Reading a minibinder interface, one round at a time

The starting design is an 87-residue minibinder with three helices. It lays its third helix across an RTX toxin-activating lysine-acyltransferase from Herbaspirillum, with its other helices and loops adding contacts on either side. Every structure and binding effect described here is computed, and none has been measured.

Target sequence: MADFGDVLALAQRSKVQAHYPLAILRARIFPSLWTHQYLILRKQGKAVAFINWAWLSEELSERYRHSQCYIAPEQWNSGHCLWFMEMLGSEYLGELLLGLRKIIPRDTLAHWHEIKEIGAHSGRVRTASFGPFPKSTE

Starting design: MLSKKELEELFEELFKEAEEDEKGYYSEEQRKLIIENKEELKERFLKKVNKLYDSIDDEDELSRNELEMIAEIKYSVVLIDIFVENQ

Folding the sequences together gives this model.
């Protein structure tokens, strides 16, 4: 629970997340704290970066791809489709990715919505895989 | 680390996606800001990405896909910065 307070404080320094209603920010942060599907980077005891993720079923992943629909807390670990939900402290993204490599299996395809405003119904979905480039196959 | 040429090519791809906006992800005002501020957007993108790459002690640990992910995310951050600054 101390992590939640630290994450909220970090969110207040974000140009996007600082404008979220608290209820929305809690809904997008708190489930990951429950499932332990998050990473906090700390420098001298202070949280400087945060990223969380959900493992969605194929059905939920398809619905979430077309909108940022509500994902209930119990659904944050409902399958194998990896979605990054929130990221704070983007200047530390390299260190976050190095940390994620210790947690996320190699060749896992990650998805996220390109965030441009609070409450967007959908955004451009981007994807990337962890680890080396996929092997050439037919 | 992606070379400057490779980053510039990636920026042009990301800019083209935003300019065309086939699925309507951006409002008309947002698209206008993106187009009108292309050179500023590019300059900020390259600066932020290279700064982040320089901060990684051993970038050989990150794959090319992960380096591209960093660049794509920084592009989004710069877009948000420009949108907020013009409200």
């Amino acid at each position: 629970m101390a992590d939640f307070g630290d994450v909220l404080a970090l969110a207040q320094r974000s140009k996007v997340q600082a404008h979220y209603p608290l209820a929305i920010l809690r809904a997008r942060i708190f489930p990951s704290l429950w499932t332990h599907q998050y990473l906090i980077l700390r420098k001298q005891g202070k949280a400087v970066a945060f990223i969380n993720w959900a493992w969605l079923s194929e059905e939920l992943s398809e619905r979430y791809r077309h909108s940022q629909c509500y994902i209930a807390p119990e659904q944050w670990n409902s399958g194998h489709c990896l979605w990054f939900m929130e990221m704070l402290g983007s200047e530390y993204l390299g260190e976050l990715l190095l940390g994620l490599r210790k947690i996320i299996p190699r060749d896992t395809l990650a998805h996220w919505h390109e965030i441009k405003e609070i409450g967007a119904h959908s955004g451009r979905v981007r994807t990337a895989s962890f680890g080396p480039f996929p092997k050439s196959t037919e | 680390m992606l070379s400057k040429k490779e980053l510039e090519e990636l920026f042009e791809e990301l800019f083209k996606e935003a300019e065309e906006d086939e699925k309507g992800y951006y409002s008309e005002e947002q698209r206008k800001l993106i187009i009108e501020n292309k050179e500023e957007l590019k300059e900020r993108f390259l600066k932020k990405v290279n700064k982040l790459y320089d901060s990684i002690d051993d970038e050989d640990e990150l794959s090319r896909n992960e380096l591209e992910m960093i660049a794509e995310i920084k592009y989004s951050v710069v877009l948000i910065d420009i949108f907020v600054e013009n409200q």

At the centre, binder M69, I70 and I73 rest on a hydrophobic patch formed by target M87, L93, L97, W112 and A128. Around it, binder E17, E66 and D81 form salt bridges with target R126, R101 and K15, respectively. Each round makes substitutions in the binder and ranks the variant against the running best, initially the starting design. Only a variant that ranks higher is carried forward.

What happens when E17W puts a tryptophan in the first helix? The variant ranks far lower. The glutamate pairs with target R126 and makes a backbone hydrogen bond to target R124. Tryptophan is bulky and uncharged, so it cannot keep the salt bridge, but the variant has no reliably predicted placement from which to read new contacts.

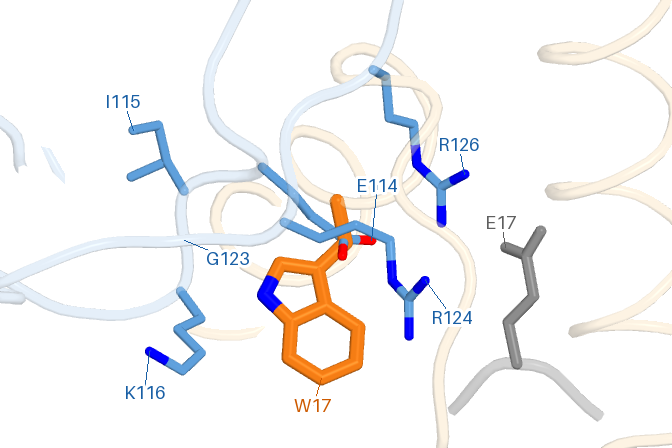
E17W laid onto the earlier pose near target R124 and R126, with the old side chain gray, the new one orange and target residues blue. Each close-up shows one of several predicted models, with close polar atoms joined by dashes; the text counts only contacts that most of the models share.

Can the second helix take a polar residue, as in L52N? The substitution is predicted to be tolerated, with no gain. Leucine lies against target E91 and L93, whereas asparagine hydrogen-bonds to the backbone of target S90, E91 and G94. These bonds may offset the lost packing and a lost hydrogen bond between binder S76 and target E114.

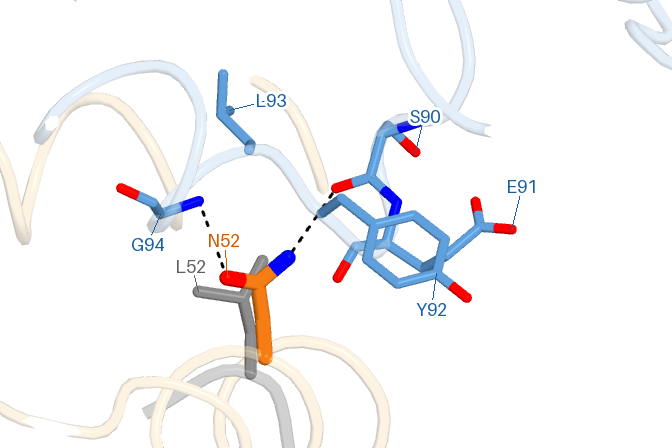
L52N beside target S90, E91, L93 and G94.

How does a small side chain fare in the first helix, with E17A? Predicted affinity decreases, and again the binder cannot be placed with confidence. Since both a small and a large neutral residue do worse than glutamate, the missing charge opposite target R126 is a plausible common cause.

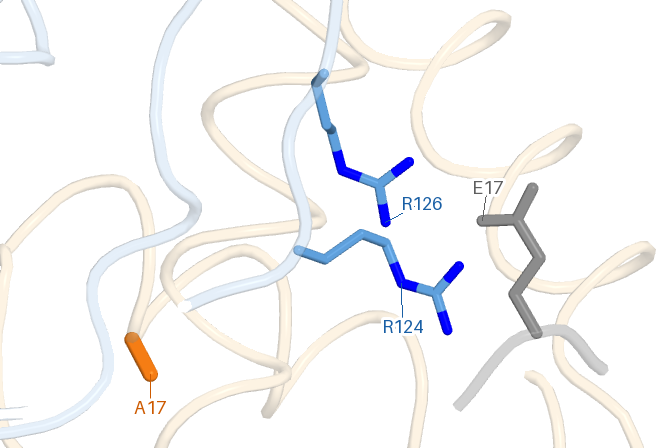
E17A laid onto the earlier pose, with target R124 and R126.

What about D21N in a loop together with L52I in the second helix? The pair is superior by the score and enters the running best. Binder D21 only grazes target R124, and the asparagine has no lasting contact. Isoleucine keeps the packing on target E91 but not L93. A few contacts elsewhere also disappear, so the interface does not explain the gain.

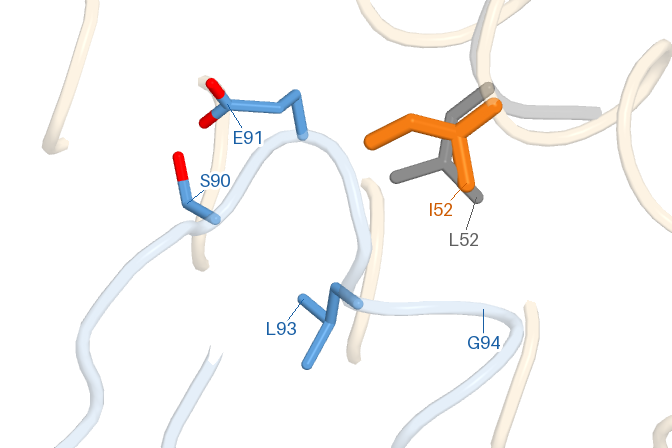
L52I beside target S90, E91, L93 and G94.

Does proline suit the loop after the second helix, as I56P? This variant ranks worse. Isoleucine sits against target G94, where the absence of a side chain lets it approach the helix closely, and proline gives up that contact. Binder K74 and S76 also lose hydrogen bonds while binder residues 24 to 26 gain contacts, suggesting a shift in how the binder sits.

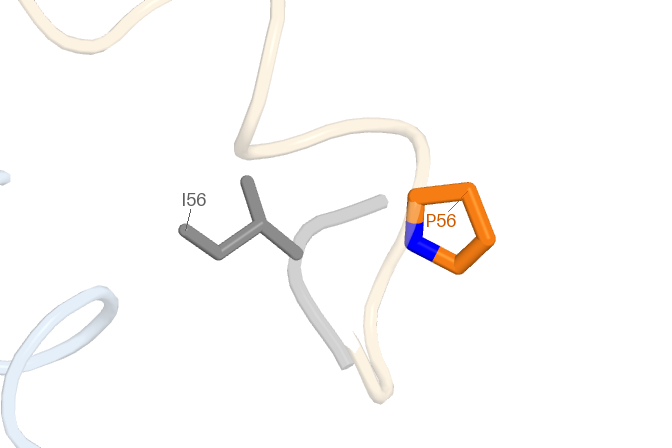
I56P, with the old binder laid onto the new pose and no target residue close enough to draw.

What does shortening an acid in the third helix, E66D, do here? It is predicted to be damaging. Glutamate reaches both target R101, through a salt bridge, and the backbone of target G131, through a hydrogen bond. Aspartate holds on to R101 alone, so the lost backbone bond may be the cost.

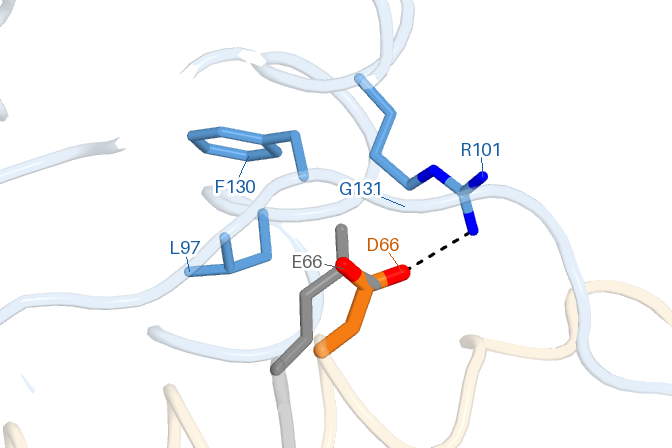
E66D among target L97, R101, F130 and G131.

How do Y26R in a loop and D81Y in the third helix perform together? Predicted affinity decreases sharply. Binder Y26 has no stable contact in the running best, D81 lies against target K15, and the variant yields no trustworthy arrangement. Adding a positive charge and removing a negative one may be unfavorable near the target's lysines, though the two effects cannot be separated.

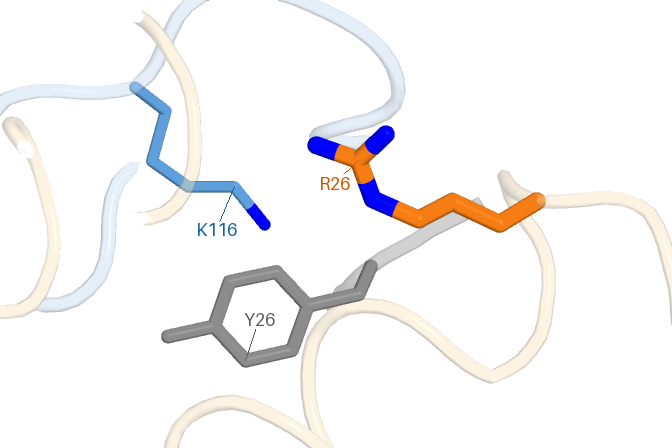
Y26R laid onto the earlier pose, near target K116.

Suppose the loop before the third helix receives I56E, D60I and E61W: where does it rank? It ranks far lower. Binder I60 now meets target L98, and W61 reaches target F133 while keeping the backbone hydrogen bond to target R101. However, binder position 56 leaves target G94 and binder I52 leaves target E91. As with proline, losing I56 may matter, and new hydrophobic contacts do not guarantee a better design.

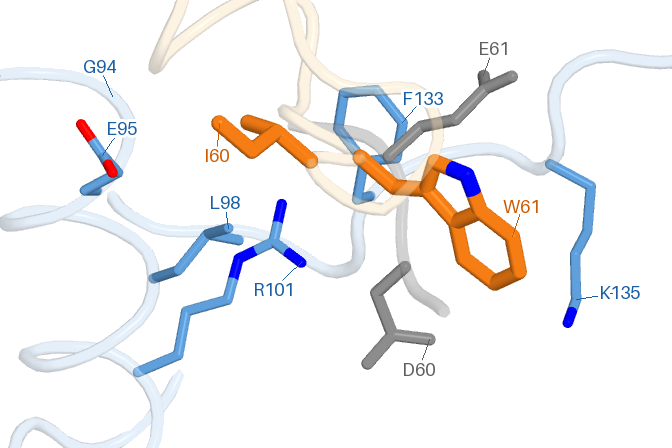
E61W and D60I near target L98, R101 and F133.

What follows from E72L, I80N and F83I, all in the third helix? Predicted affinity increases, and all three are carried forward. Position 72 exchanges a contact with target R126 for leucine packing on target W112, whose broad ring suits a nonpolar partner. Binder N80 only skims target V16 and I115, where isoleucine was packed, and position 83 has no persistent contact either way. Extending the hydrophobic centre is a reasonable explanation, but no variant tests E72L alone.

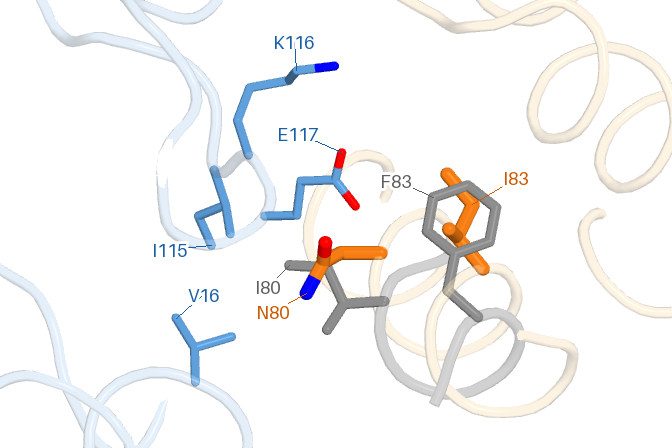
I80N and F83I near target V16, I115, K116 and E117.

Does the same helix benefit from N65V, M69L and N80W? The ranking is essentially unchanged. Valine trades a hydrogen bond to the target G131 backbone for contact with target S129. Leucine retains methionine's contacts with target L97, W112 and F130 but misses F84 and A128, while tryptophan spreads over target I115, K116 and E117. Gains and losses may cancel.

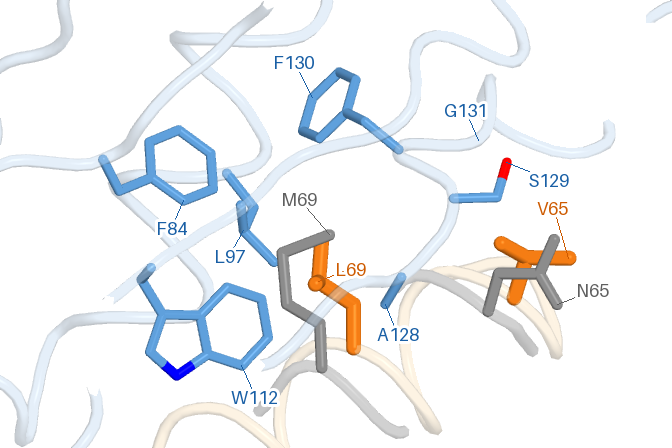
M69L and N65V with target F84, L97, W112, S129 and F130.

What is the effect of combining E17M, L62V and S76E? The result is far inferior by the score. Methionine still touches target R124 but cannot form the salt bridges to R124 and R126. In the loop, the shorter valine scarcely reaches target L97 and L98. Binder E76 gains bonds to target W112 and R126, yet sits close to the like charge of target E114. Any of the three could contribute, and the loss agrees with the other replacements of binder E17.

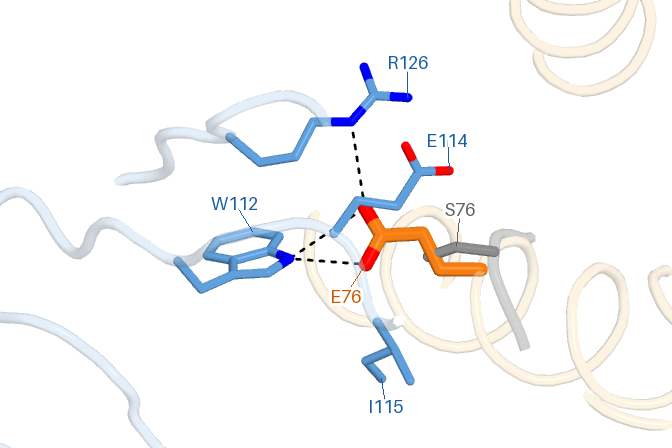
S76E among target W112, E114, I115 and R126.

Is an acid useful just before the third helix, as S63E? It is predicted to be tolerated, without an advantage. Glutamate keeps serine's contacts with target G131 and P132 and adds salt bridges to target R101 and R106. Such pairs may bring little net benefit when water already solvates the charges well.

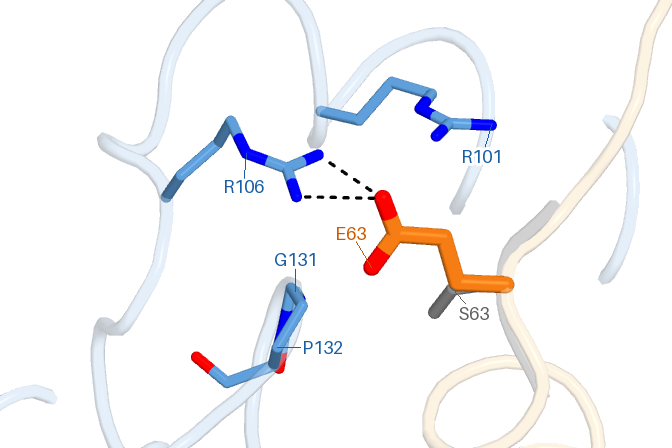
S63E with target R101, R106, G131 and P132.

And the shorter acid, S63D? Predicted affinity stays about level. Aspartate remains against target P132 and hydrogen-bonds to the target G131 backbone. This loop position seems to accept several polar side chains, and the running best keeps serine.

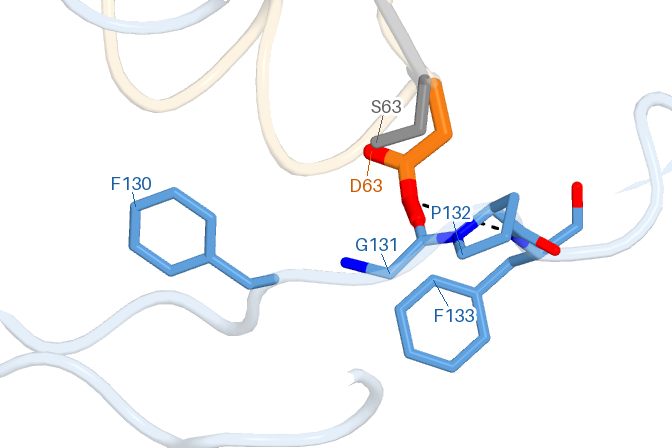
S63D beside target F130, G131, P132 and F133.

Where do S3T, D60E and S76N leave the design? It ranks about the same. Binder position 3 is off the interface with either residue. Position 60 loses its contact with target L98 and its salt bridge to target R101, while N76 stays against target E114 and adds a hydrogen bond to the target I115 backbone. These changes may balance, or each may matter little.

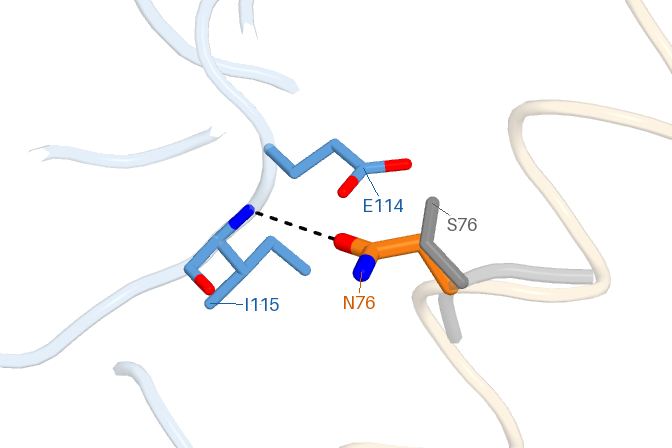
S76N beside target E114 and I115.

What does E66D do now that L72, N80 and I83 are in the binder? It is predicted to be advantageous and joins the running best. In this background, glutamate touches target F130 and bonds to the G131 backbone but lacks the salt bridge to target R101. Aspartate makes both the bridge and the backbone bond. The same substitution earlier cost a polar interaction and here adds one, which may explain the opposite outcomes.

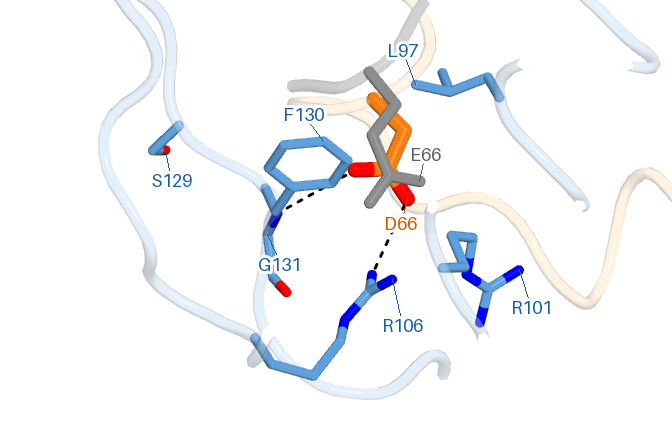
E66D with target R101, R106, F130 and G131.

Does K48L in the second helix make a difference? The score shows no real change, so lysine stays. Neither side chain holds a steady contact with the target here, which fits the result, although binder M69 regains contact with target L97.

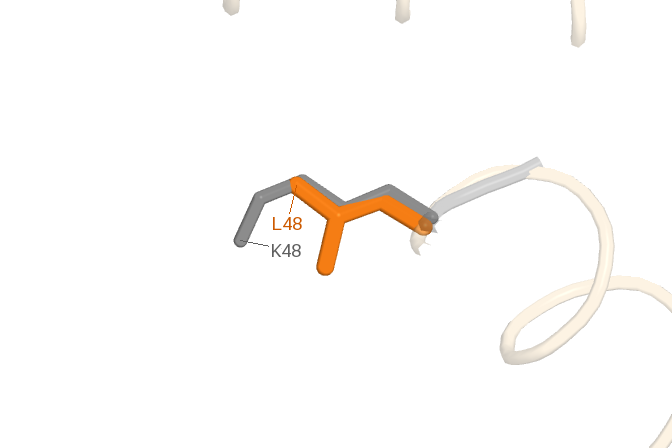
K48L, with no target residue close enough to draw.

How does the third helix respond to K74V? The variant ranks higher and becomes the running best. Lysine's hydrogen bond to target S90 disappears, and valine only brushes target L93. Binder K48, however, now rests against S90 and hydrogen-bonds to it. Perhaps the design benefits from removing a long, charged side chain beside the hydrophobic patch while another lysine takes over its bond.

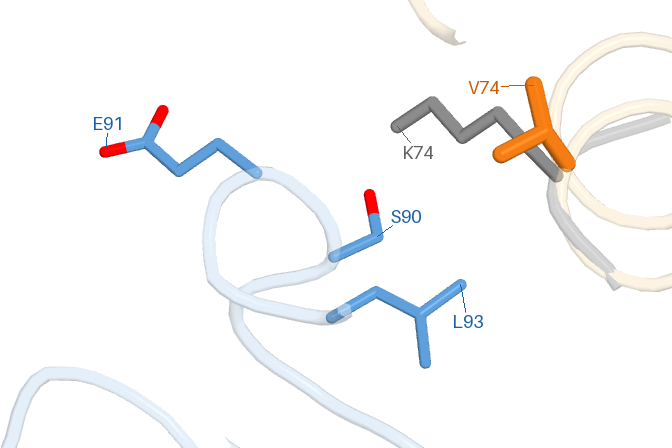
K74V near target S90, E91 and L93.

What comes of pairing N65D with S76N? The combination is predicted to be severely damaging. Binder N65 hydrogen-bonds to target S129 and the G131 backbone, whereas aspartate hardly meets S129. At binder position 76, asparagine stays against target E114 but loses serine's hydrogen bond to target W112. N65V and S76N were each tolerated in earlier combinations, so a poorly paired charge at position 65 is a suspect, though this round does not isolate it.

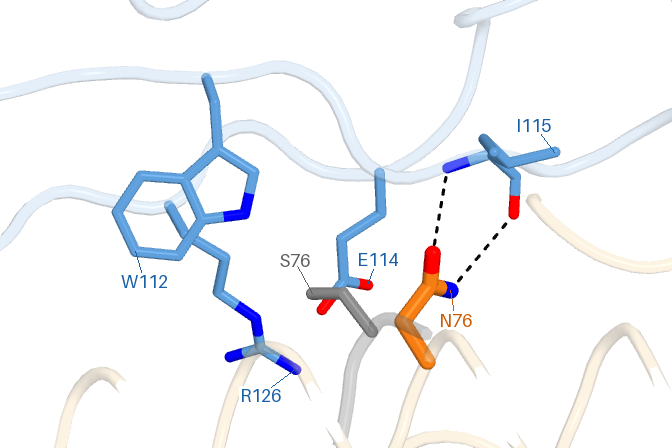
S76N among target W112, E114, I115 and R126.

The best design in the series carries D21N, L52I, E66D, E72L, K74V, I80N and F83I. It ranks far better than the start, and its interface is predicted with confidence.

Final design: MLSKKELEELFEELFKEAEENEKGYYSEEQRKLIIENKEELKERFLKKVNKIYDSIDDEDELSRNDLEMIALIVYSVVLNDIIVENQ

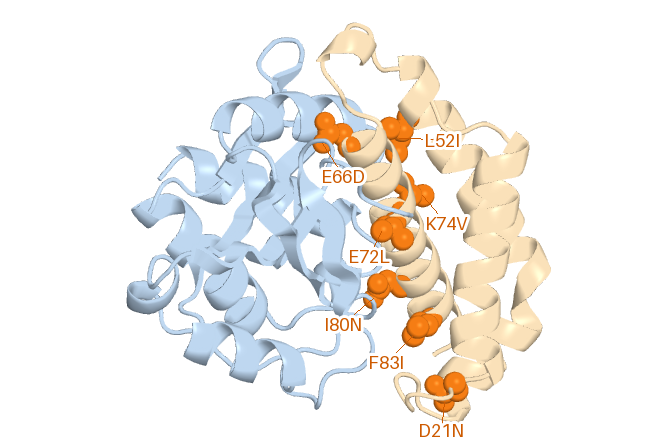
The whole final complex, with the target pale blue, the binder pale orange and side chains that differ from the start as orange spheres.

The predictions favor a binder helix with a nonpolar centre: M69, I70, L72 and I73 together cover target F84, M87, L93, L97, W112 and F130. Beside them, valine is preferred to lysine at binder position 74, with binder K48 supplying the bond to target S90. Binder I52 and I56 cover target E91, L93 and G94, although position 52 also accepts asparagine.

Around that centre, the predictions favor well-placed polar groups. These are a glutamate at binder position 17 for target R124 and R126, and an acid at position 66 for target R101, with the better length depending on the rest of the design. Neutral residues appear to suit binder positions 65 and 76, where asparagine and serine bond to target S129 and W112, while position 63 is permissive. The changes to avoid are removing the charge at binder position 17 and putting proline at 56. With less certainty, because they come only in combinations, so are acids at 56, 65 or 76, a shorter side chain at 62, and Y26R paired with D81Y.